# Designing a minibinder against a DUF3231 family protein

The target is a DUF3231 family protein from Bacillales.

Target sequence: MNLFEVMKDAFGPFMDGDKKPLHVGEVMNLWFYLHGTEQTLRYDQHAYNLAQDPELKEKIADIIENVHRPMINELTQFFKDEGIPLPDVGAEKVVGEFKALPEGARMNDEEIANLIAYNLVVGITSATRGITESVRSDVGYLFAKYHMMKITFSLTLKTLMQEKGWLRVPPYYITGKE

Starting binder sequence: SNSDRERETKILGALALMATAALIALSKEPSISDKQVQRFMRRLVKAMDNRDIDKVRAILAEIESKL

The predicted pose of the binder on its target:
Amino acid sequence: MNLFEVMKDAFGPFMDGDKKPLHVGEVMNLWFYLHGTEQTLRYDQHAYNLAQDPELKEKIADIIENVHRPMINELTQFFKDEGIPLPDVGAEKVVGEFKALPEGARMNDEEIANLIAYNLVVGITSATRGITESVRSDVGYLFAKYHMMKITFSLTLKTLMQEKGWLRVPPYYITGKE
Amino acid sequence: SNSDRERETKILGALALMATAALIALSKEPSISDKQVQRFMRRLVKAMDNRDIDKVRAILAEIESKL
């Protein structure tokens, strides 16, 4: 009896051409990631309607169409295939005119960029947890790909923020001898 | 087969992590624009979605040549 036949005998129900069941941690990480990404997409859409700088609008359109929407579409299909219930989400935001908004209800371009950057930190950190807690290779792969996509976007967003003077750099550590 | 697909999935996961490091390094190159970095990322995502491991490796080699 070779090693493959021993494994087949010991793990037959899980190795009979089917994937292992998801563990509860994988379900939790996937569910919150899809929910969080859906929420962030709606924030990005709102931000797109408010942003005035053309380069920032281009970055926001890019994160919507080339980062968040592909993730949502892929995860939604994954949930359907695995039988995971989809999170409830609000309606997507339509492109609209915001000229009548009170000034205090608006975010300026700097505030928008910093909010997107913060949400990327949350998404990157969540993907890292998804990678390290995964047992199924398909779950680990999904989070590794999303991690790659969000890190890459965060770096190019940071460059734009530096060029525009929107990046909030903490004070440099200088010993207080003076 | 399921065994081959599982092996490919593990390789794609590893390549995504390697690609992360490559894209970080590329973003620091003065001659490389942020639009180019984003284009490399999108090319990697497309190749990964097609499960084209040889193409992923080729794109990573192209990135390396620019460092």
């Amino acid at each position: 009896m070779n090693l493959f036949e021993v494994m087949k005998d010991a793990f037959g129900p899980f190795m009979d051409g089917d994937k292992k069941p998801l563990h509860v941690g994988e379900v939790m990480n996937l569910w919150f990631y899809l929910h969080g990404t859906e929420q962030t997409l709606r924030y990005d859409q709102h931000a797109y309607n408010l942003a005035q700088d053309p380069e920032l609008k281009e970055k926001i359109a890019d994160i919507i169409e080339n980062v968040h929407r592909p993730m949502i579409n892929e995860l939604t299909q994954f949930f359907k295939d695995e039988g995971i219930p989809l999170p409830d989400v609000g309606a997507e935001k339509v492109v609209g005119e915001f000229k009548a908004l009170p000034e205090g209800a608006r975010m300026n371009d700097e505030e928008i960029a910093n909010l997107i950057a913060y949400n990327l930190v949350v998404g990157i950190t969540s993907a890292t947890r998804g990678i390290t807690e995964s047992v199924r290779s398909d779950v680990g792969y999904l989070f590794a790909k999303y991690h790659m996509m969000k890190i890459t976007f965060s770096l190019t967003l940071k460059t734009l923020m530096q060029e525009k003077g929107w990046l909030r750099v903490p004070p440099y550590y200088i010993t207080g001898k003076e | 087969s399921n065994s081959d697909r599982e092996r490919e999935t593990k390789i794609l996961g590893a390549l995504a992590l390697m690609a992360t490091a490559a894209l970080i390094a590329l973003s620091k190159e003065p001659s490389i624009s942020d639009k180019q970095v984003q284009r490399f990322m999108r090319r990697l995502v497309k190749a990964m979605d097609n499960r084209d491991i040889d193409k992923v490796r080729a794109i990573l080699a192209e990135i390396e040549s620019k460092l």

All structures and binding changes here are computed predictions, not laboratory measurements.

## Trial 1

Q: True or false: with K to H at position 10, the binder is predicted to hold the target less tightly than the starting design, our first incumbent.

A: True, predicted binding is weaker. Histidine rests against target S137, as lysine does. Elsewhere, binder T9 gains contact with target Y141, while binder D34 loses its hydrogen bond to target T159. The contact at position 10 itself does not explain the loss.

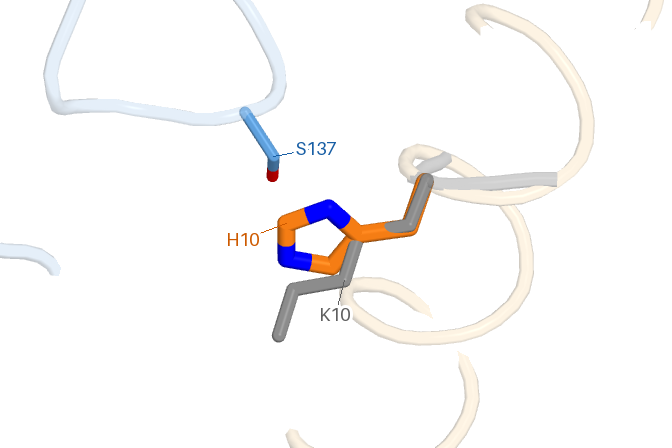
K to H at position 10 beside target S137, with the old side chain gray, the new one orange and the target blue. These views use one predicted model apiece and draw its polar contacts as dashes; some don't hold up in repeat predictions, and the text doesn't count them.

## Trial 2

Q: Tell me plainly: do N to Q at position 2 and D to A at position 49 help or harm predicted binding?

A: They harm it greatly. Binder N2 lies against target G17, whereas glutamine only grazes target K19. Alanine at 49 removes a like-charge pairing with target E74, but also the salt bridge to target K145. That bridge may be worth more than the repulsion costs, though the substitutions cannot be judged separately.

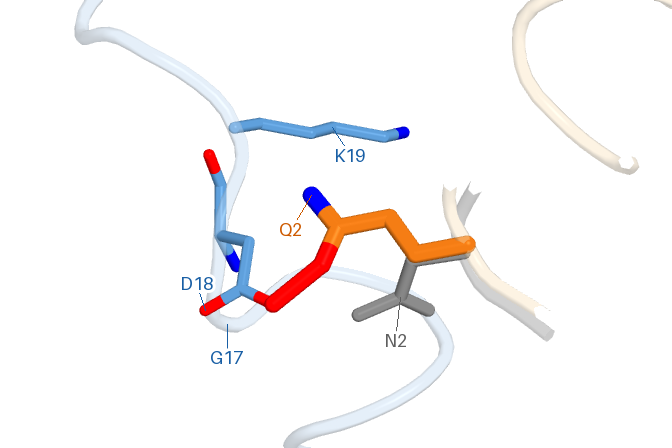
N to Q at position 2, with target G17, D18 and K19.

## Trial 3

Q: Say we put E to D at position 6 and L to Y at position 12 into the binder. Gain, loss, or no real change?

A: A large predicted loss. The shorter acid still hydrogen-bonds to target S137, and tyrosine still meets target Y141. Nearby contacts rearrange: target K145 loses binder M48 and lies against binder V45 and D49, while D49 gains a hydrogen bond to target Y141. Binder D34 loses its bond to target T159. These mixed changes do not clearly explain so large a drop.

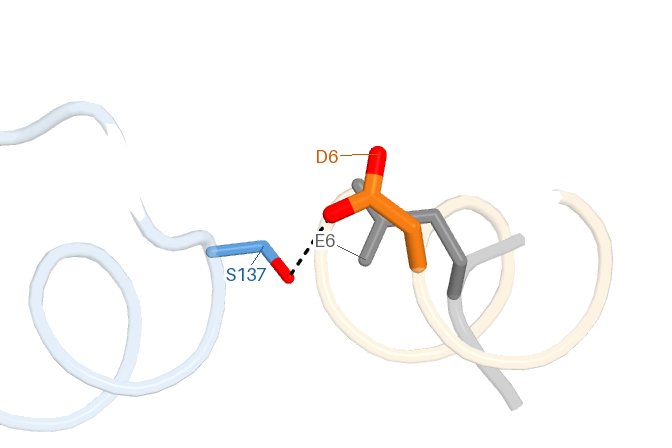
E to D at position 6 beside target S137, with the old binder laid onto the new pose.

## Trial 4

Q: True or false: N to S at position 2, L to I at position 12 and Q to F at position 38 together weaken predicted binding.

A: True, they weaken it. Serine only brushes target G17, and isoleucine keeps the contact with target Y141. Phenylalanine spreads across target D62, N66, V67 and F153 but cannot make glutamine's hydrogen bond to target T156. Binder R42 also loses its salt bridge to target D62. A nonpolar ring beside that acid may be a poor match.

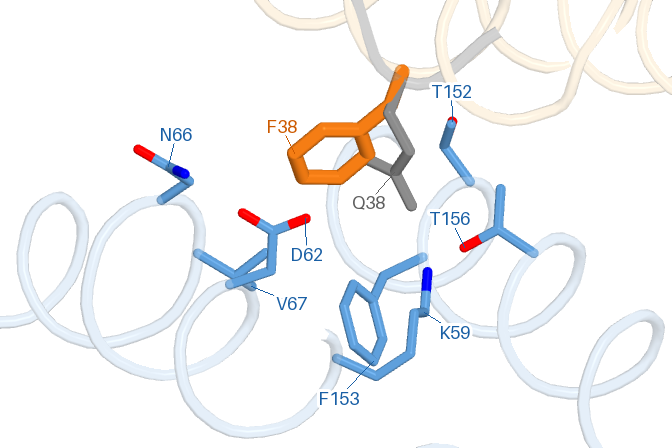
Q to F at position 38, with target residues including D62, N66, V67 and F153.

## Trial 5

Q: Do G to L at position 13, T to Q at position 20 and M to V at position 48 help or harm?

A: They harm predicted binding severely, and the variant has no reliable placement on the target. In the incumbent, G13 sits close to target Y141 and A144, T20 meets target I151, and M48 reaches target Y141, K145 and M148. Leucine may crowd the space glycine leaves, and valine may be too short, but both ideas are conjecture.

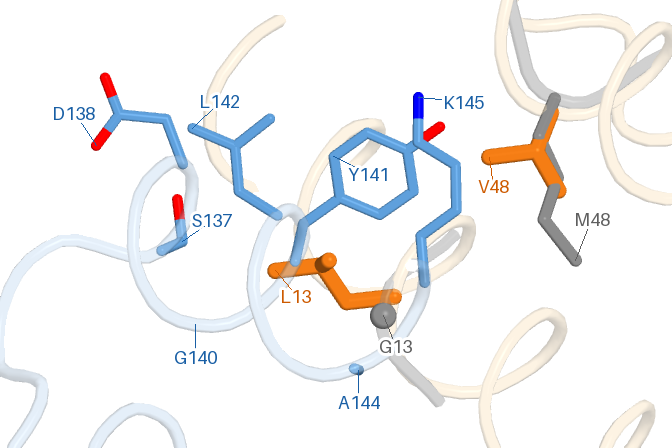
M to V at position 48 and G to L at position 13, laid onto the incumbent's pose near target Y141, A144 and K145.

## Trial 6

Q: Suppose we introduce A to P at position 16, Q to E at position 38 and M to E at position 41. Gain, loss, or no real change?

A: A large predicted loss, with a shifted pose. Proline touches target Y141, A144 and K145, but tends to disrupt helices, and here it sits inside the binder's first. Binder E38 gains a salt bridge to target K59 while approaching the like-charged target D62. Binder E41 puts a charge against target M149 and T152, where methionine was neutral. Binder E6 also loses its hydrogen bond to target S137. Backbone strain or awkward charges could be responsible.

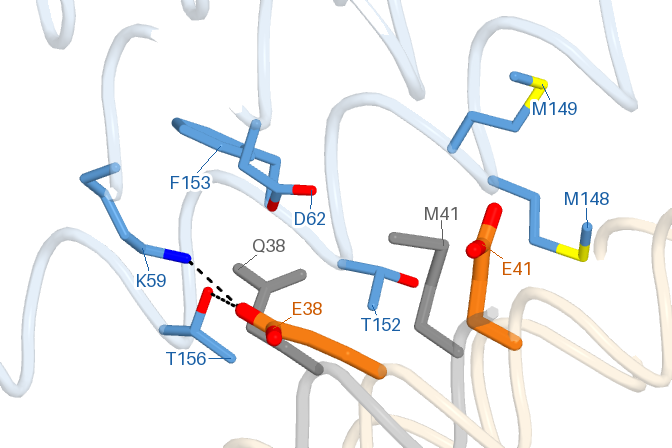
Q to E at position 38 and M to E at position 41, near target K59, D62, M149 and T152.

## Trial 7

Q: True or false: a variant with I to L at position 24 and M to L at position 48 is predicted to bind less tightly than the incumbent.

A: True, it is expected to bind less tightly. Binder L24 keeps target L155 but loses target I151, while binder L23 gains target T152. Binder L48 retains methionine's partners, target Y141, K145 and M148. Both substitutions preserve hydrophobic character, so shape probably matters at one or both sites.

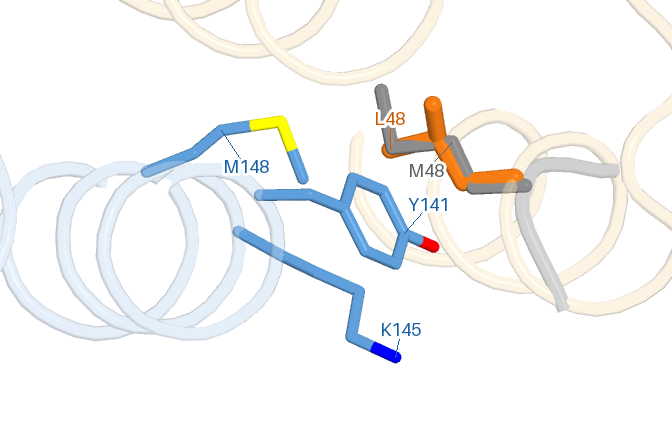
M to L at position 48, with target Y141, K145 and M148.

## Trial 8

Q: Plainly, does M to N at position 41 help or harm?

A: It helps predicted binding, and this variant becomes the incumbent. Asparagine stays against target T152 and lets go of target M149. Binder Q38 moves its hydrogen bond from target T156 to target D62 and leaves target F153, while binder R42 loses its salt bridge to D62. A compact, neutral, polar side chain may suit the neighboring threonine better than a long methionine does.

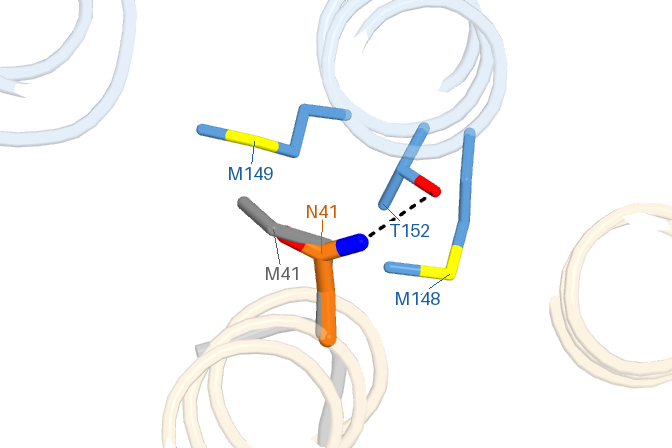
M to N at position 41, with target M148, M149 and T152.

## Trial 9

Q: Say we add E to R at position 6, K to D at position 35 and M to L at position 48. Gain, loss, or no real change?

A: A large loss in predicted binding. Arginine trades the hydrogen bond to target S137 for a salt bridge to target D18. Aspartate gives up lysine's faint contact with target E58, and leucine again keeps methionine's partners. A new salt bridge is no guarantee of a better design.

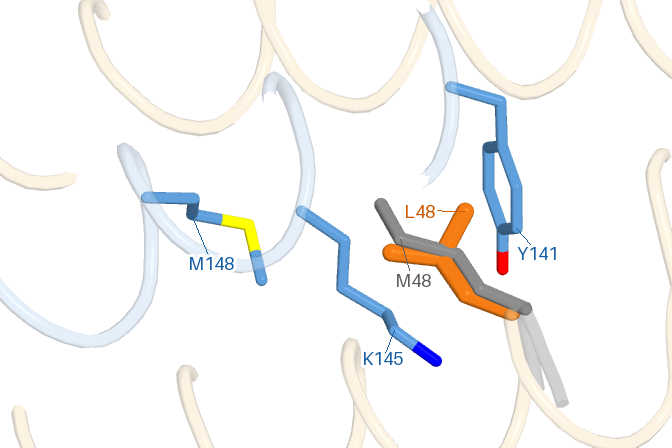
M to L at position 48, beside target Y141, K145 and M148.

## Trial 10

Q: True or false: L to F at position 12, I to L at position 24 and D to N at position 34 loosen predicted binding.

A: True, and by a wide margin. Phenylalanine stays on target Y141, leucine again loses target I151, and asparagine hydrogen-bonds to the backbone of target T156 in place of target T159. The pose shifts, separating binder L44 from target M148 and breaking the backbone hydrogen bond between binder M48 and target Y141. These losses may outweigh the restored salt bridge from binder R42 to target D62.

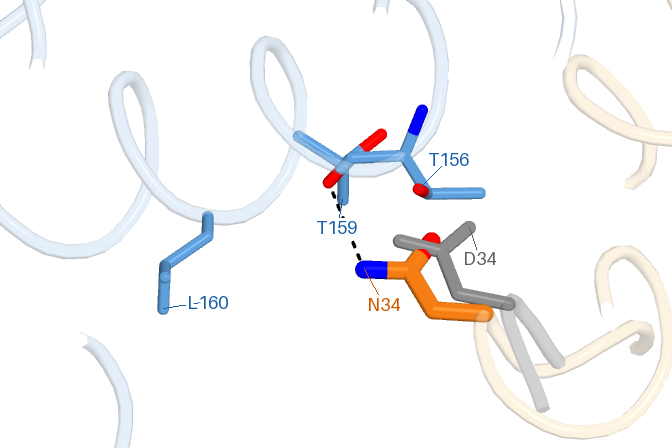
D to N at position 34, with target T156, T159 and L160.

## Trial 11

Q: Tell me whether K to L at position 10 and D to E at position 49 help or harm.

A: They harm predicted binding badly, leaving no trustworthy model of the complex. In the incumbent, K10 touches target S137 and D49 pairs with target K145. Glutamate keeps the charge, but its extra length might fit poorly between target K145 and E74. Losing lysine could also matter, as trial 1 suggests.

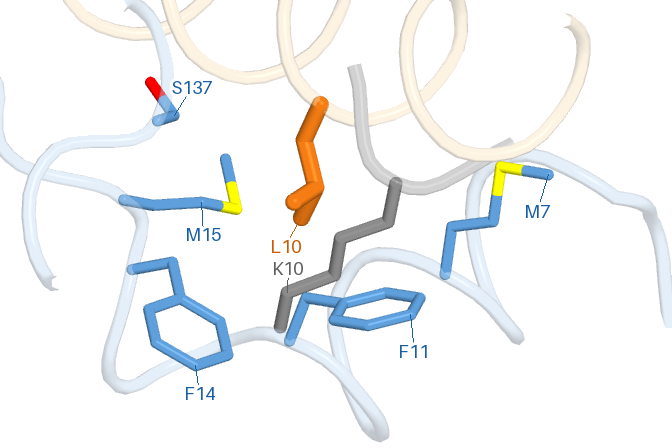
K to L at position 10, with target M7, F11, F14, M15 and S137.

## Trial 12

Q: Imagine K to N at position 35, M to W at position 48 and D to Y at position 49. Gain, loss, or no real change?

A: A large predicted loss, with no dependable bound arrangement. The incumbent's K35 only skims target E58, whereas its M48 and D49 both engage target K145. Tyrosine cannot supply aspartate's salt bridge, and adjacent bulky rings may overfill this site.

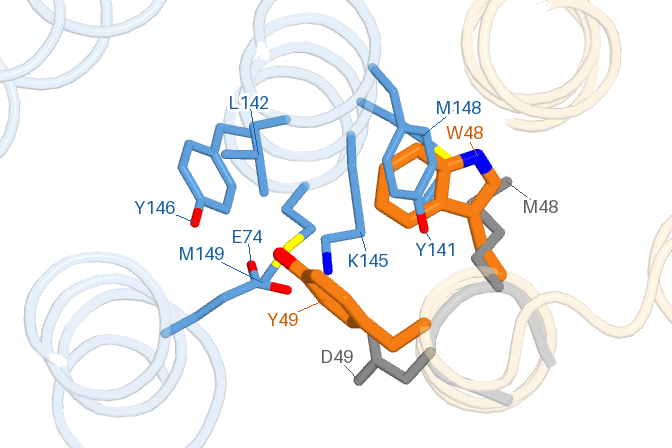
M to W at position 48 and D to Y at position 49, laid onto the incumbent's pose near target E74, Y141, K145 and M148.

## Trial 13

Q: True or false: S to L at position 27 and K to N at position 35 give weaker predicted binding than the incumbent's.

A: True, far weaker. Leucine lies against target L155 just as serine does, and asparagine loses the light touch on target E58. Binder M48 also stops nestling against target Y141. These modest changes leave the size of the loss unexplained.

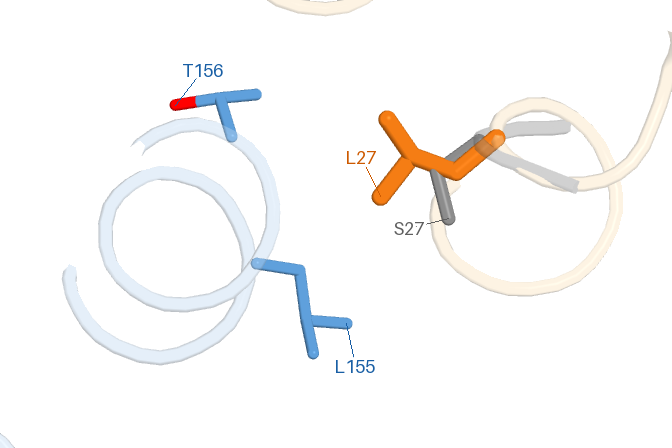
S to L at position 27, with target L155 and T156.

## Trial 14

Q: Do L to F at position 12, R to Y at position 42 and L to E at position 44 help or harm?

A: They harm predicted binding greatly, and the binder's placement becomes uncertain. In the incumbent, L12 meets target Y141, R42 just reaches target D62, and L44 leans on target M148. A charge against that nonpolar methionine is a plausible cause, though it is not tested alone.

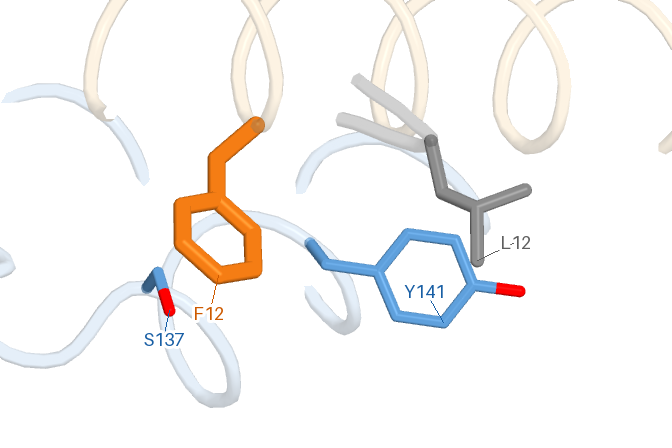
L to F at position 12, laid onto the incumbent's pose beside target S137 and Y141.

## Trial 15

Q: Say we make D to S at position 34 and Q to S at position 38. Gain, loss, or no real change?

A: A predicted gain, and both serines join N41 in the new incumbent. Binder S34 keeps contact with target T156 but gives up target T159, hydrogen bond included. Binder S38 loses the hydrogen bond to target D62 and only brushes target K59, D62 and T156. Binder V37 gains target T156, while binder T20 loses target M148. Smaller side chains may let the second helix settle more comfortably.

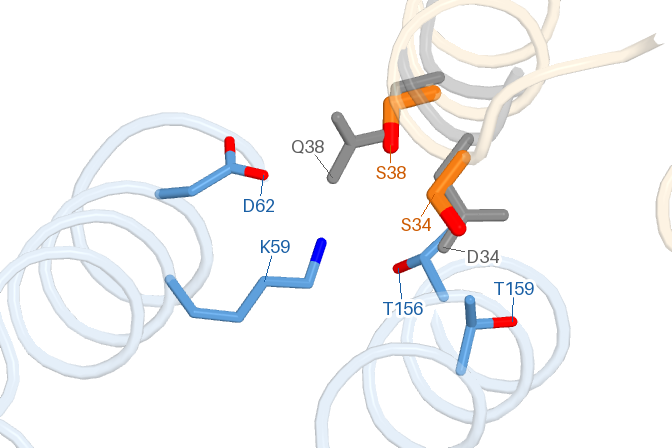
D to S at position 34 and Q to S at position 38, with target K59, D62, T156 and T159.

## Trial 16

Q: True or false: M to Q at position 18, S to T at position 33 and V to L at position 37 reduce predicted affinity.

A: False; predicted affinity rises, and all three carry into the new incumbent. Binder position 18, in the first helix, and position 33, in the loop, make no lasting target contact before or after. Leucine extends valine's contact with target T156 to target T152 and L155. Binder I24 leaves L155, and binder N2 loses a hydrogen bond to the backbone of target D16. Fuller packing at 37 is a plausible explanation, but no variant isolates it.

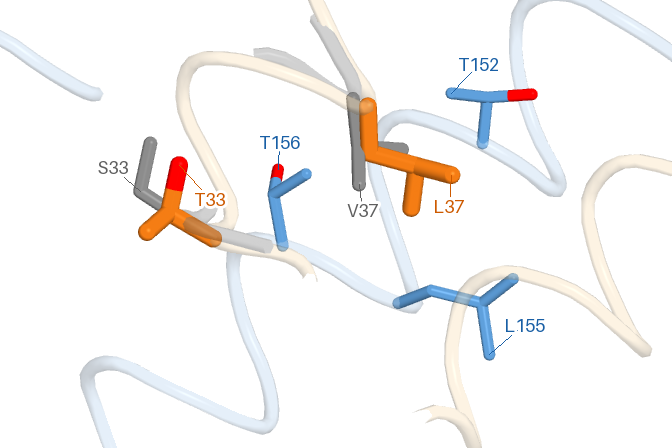
V to L at position 37 and S to T at position 33, with target T152, L155 and T156.

## Trial 17

Q: Tell me plainly: does L to F at position 37 help or harm?

A: It harms predicted binding sharply. The ring reaches the same target residues, T152, L155 and T156. Although binder L23 gains target T152, binder S34, L44 and M48 lose their packing against target T156, M148 and Y141, respectively. Phenylalanine may be bulky enough to prop the second helix away from the target.

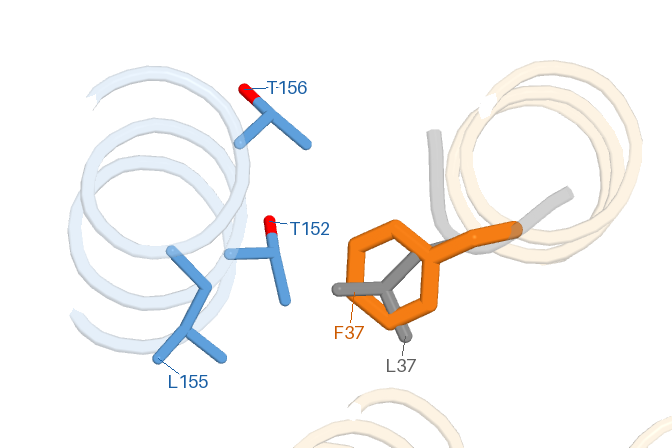
L to F at position 37, with target T152, L155 and T156.

## What this target wants

The best design is the trial 16 variant, predicted to bind far better than the start. It carries M to Q at position 18, S to T at 33, D to S at 34, V to L at 37, Q to S at 38 and M to N at 41.

Final binder sequence: SNSDRERETKILGALALQATAALIALSKEPSITSKQLSRFNRRLVKAMDNRDIDKVRAILAEIESKL

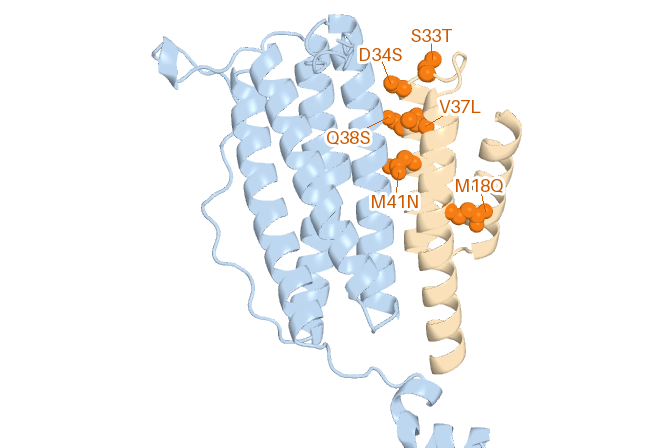
The final complex, with the target pale blue, the binder pale orange and the side chains that differ from the start as orange spheres.

The predictions favor two binder helices lying along the target's helical stretch from S137 to T156. On the first, polar E6, T9 and K10 gather around target S137. Binder L12 meets target Y141, A16 and L17 meet target A144, L23 meets target M148, and T20 and I24 meet target I151.

On the second helix, they favor small, neutral, polar side chains at 34, 38 and 41, with a medium-sized aliphatic leucine at 37. Hydrophobic L44 and M48 cover target M148, and binder D49 pairs with target K145. The cleanest evidence comes from single substitutions: lysine over histidine at 10, asparagine over methionine at 41, and leucine over phenylalanine at 37.

The predictions also discourage proline at 16, added bulk at 13 or 27, aromatic rings at 12 or 38, acids at 41 or 44, and replacing M48 or D49, though these warnings all come from combined substitutions. Overall, they appear to favor a comfortable fit along both helices over any extra hydrogen bond or salt bridge.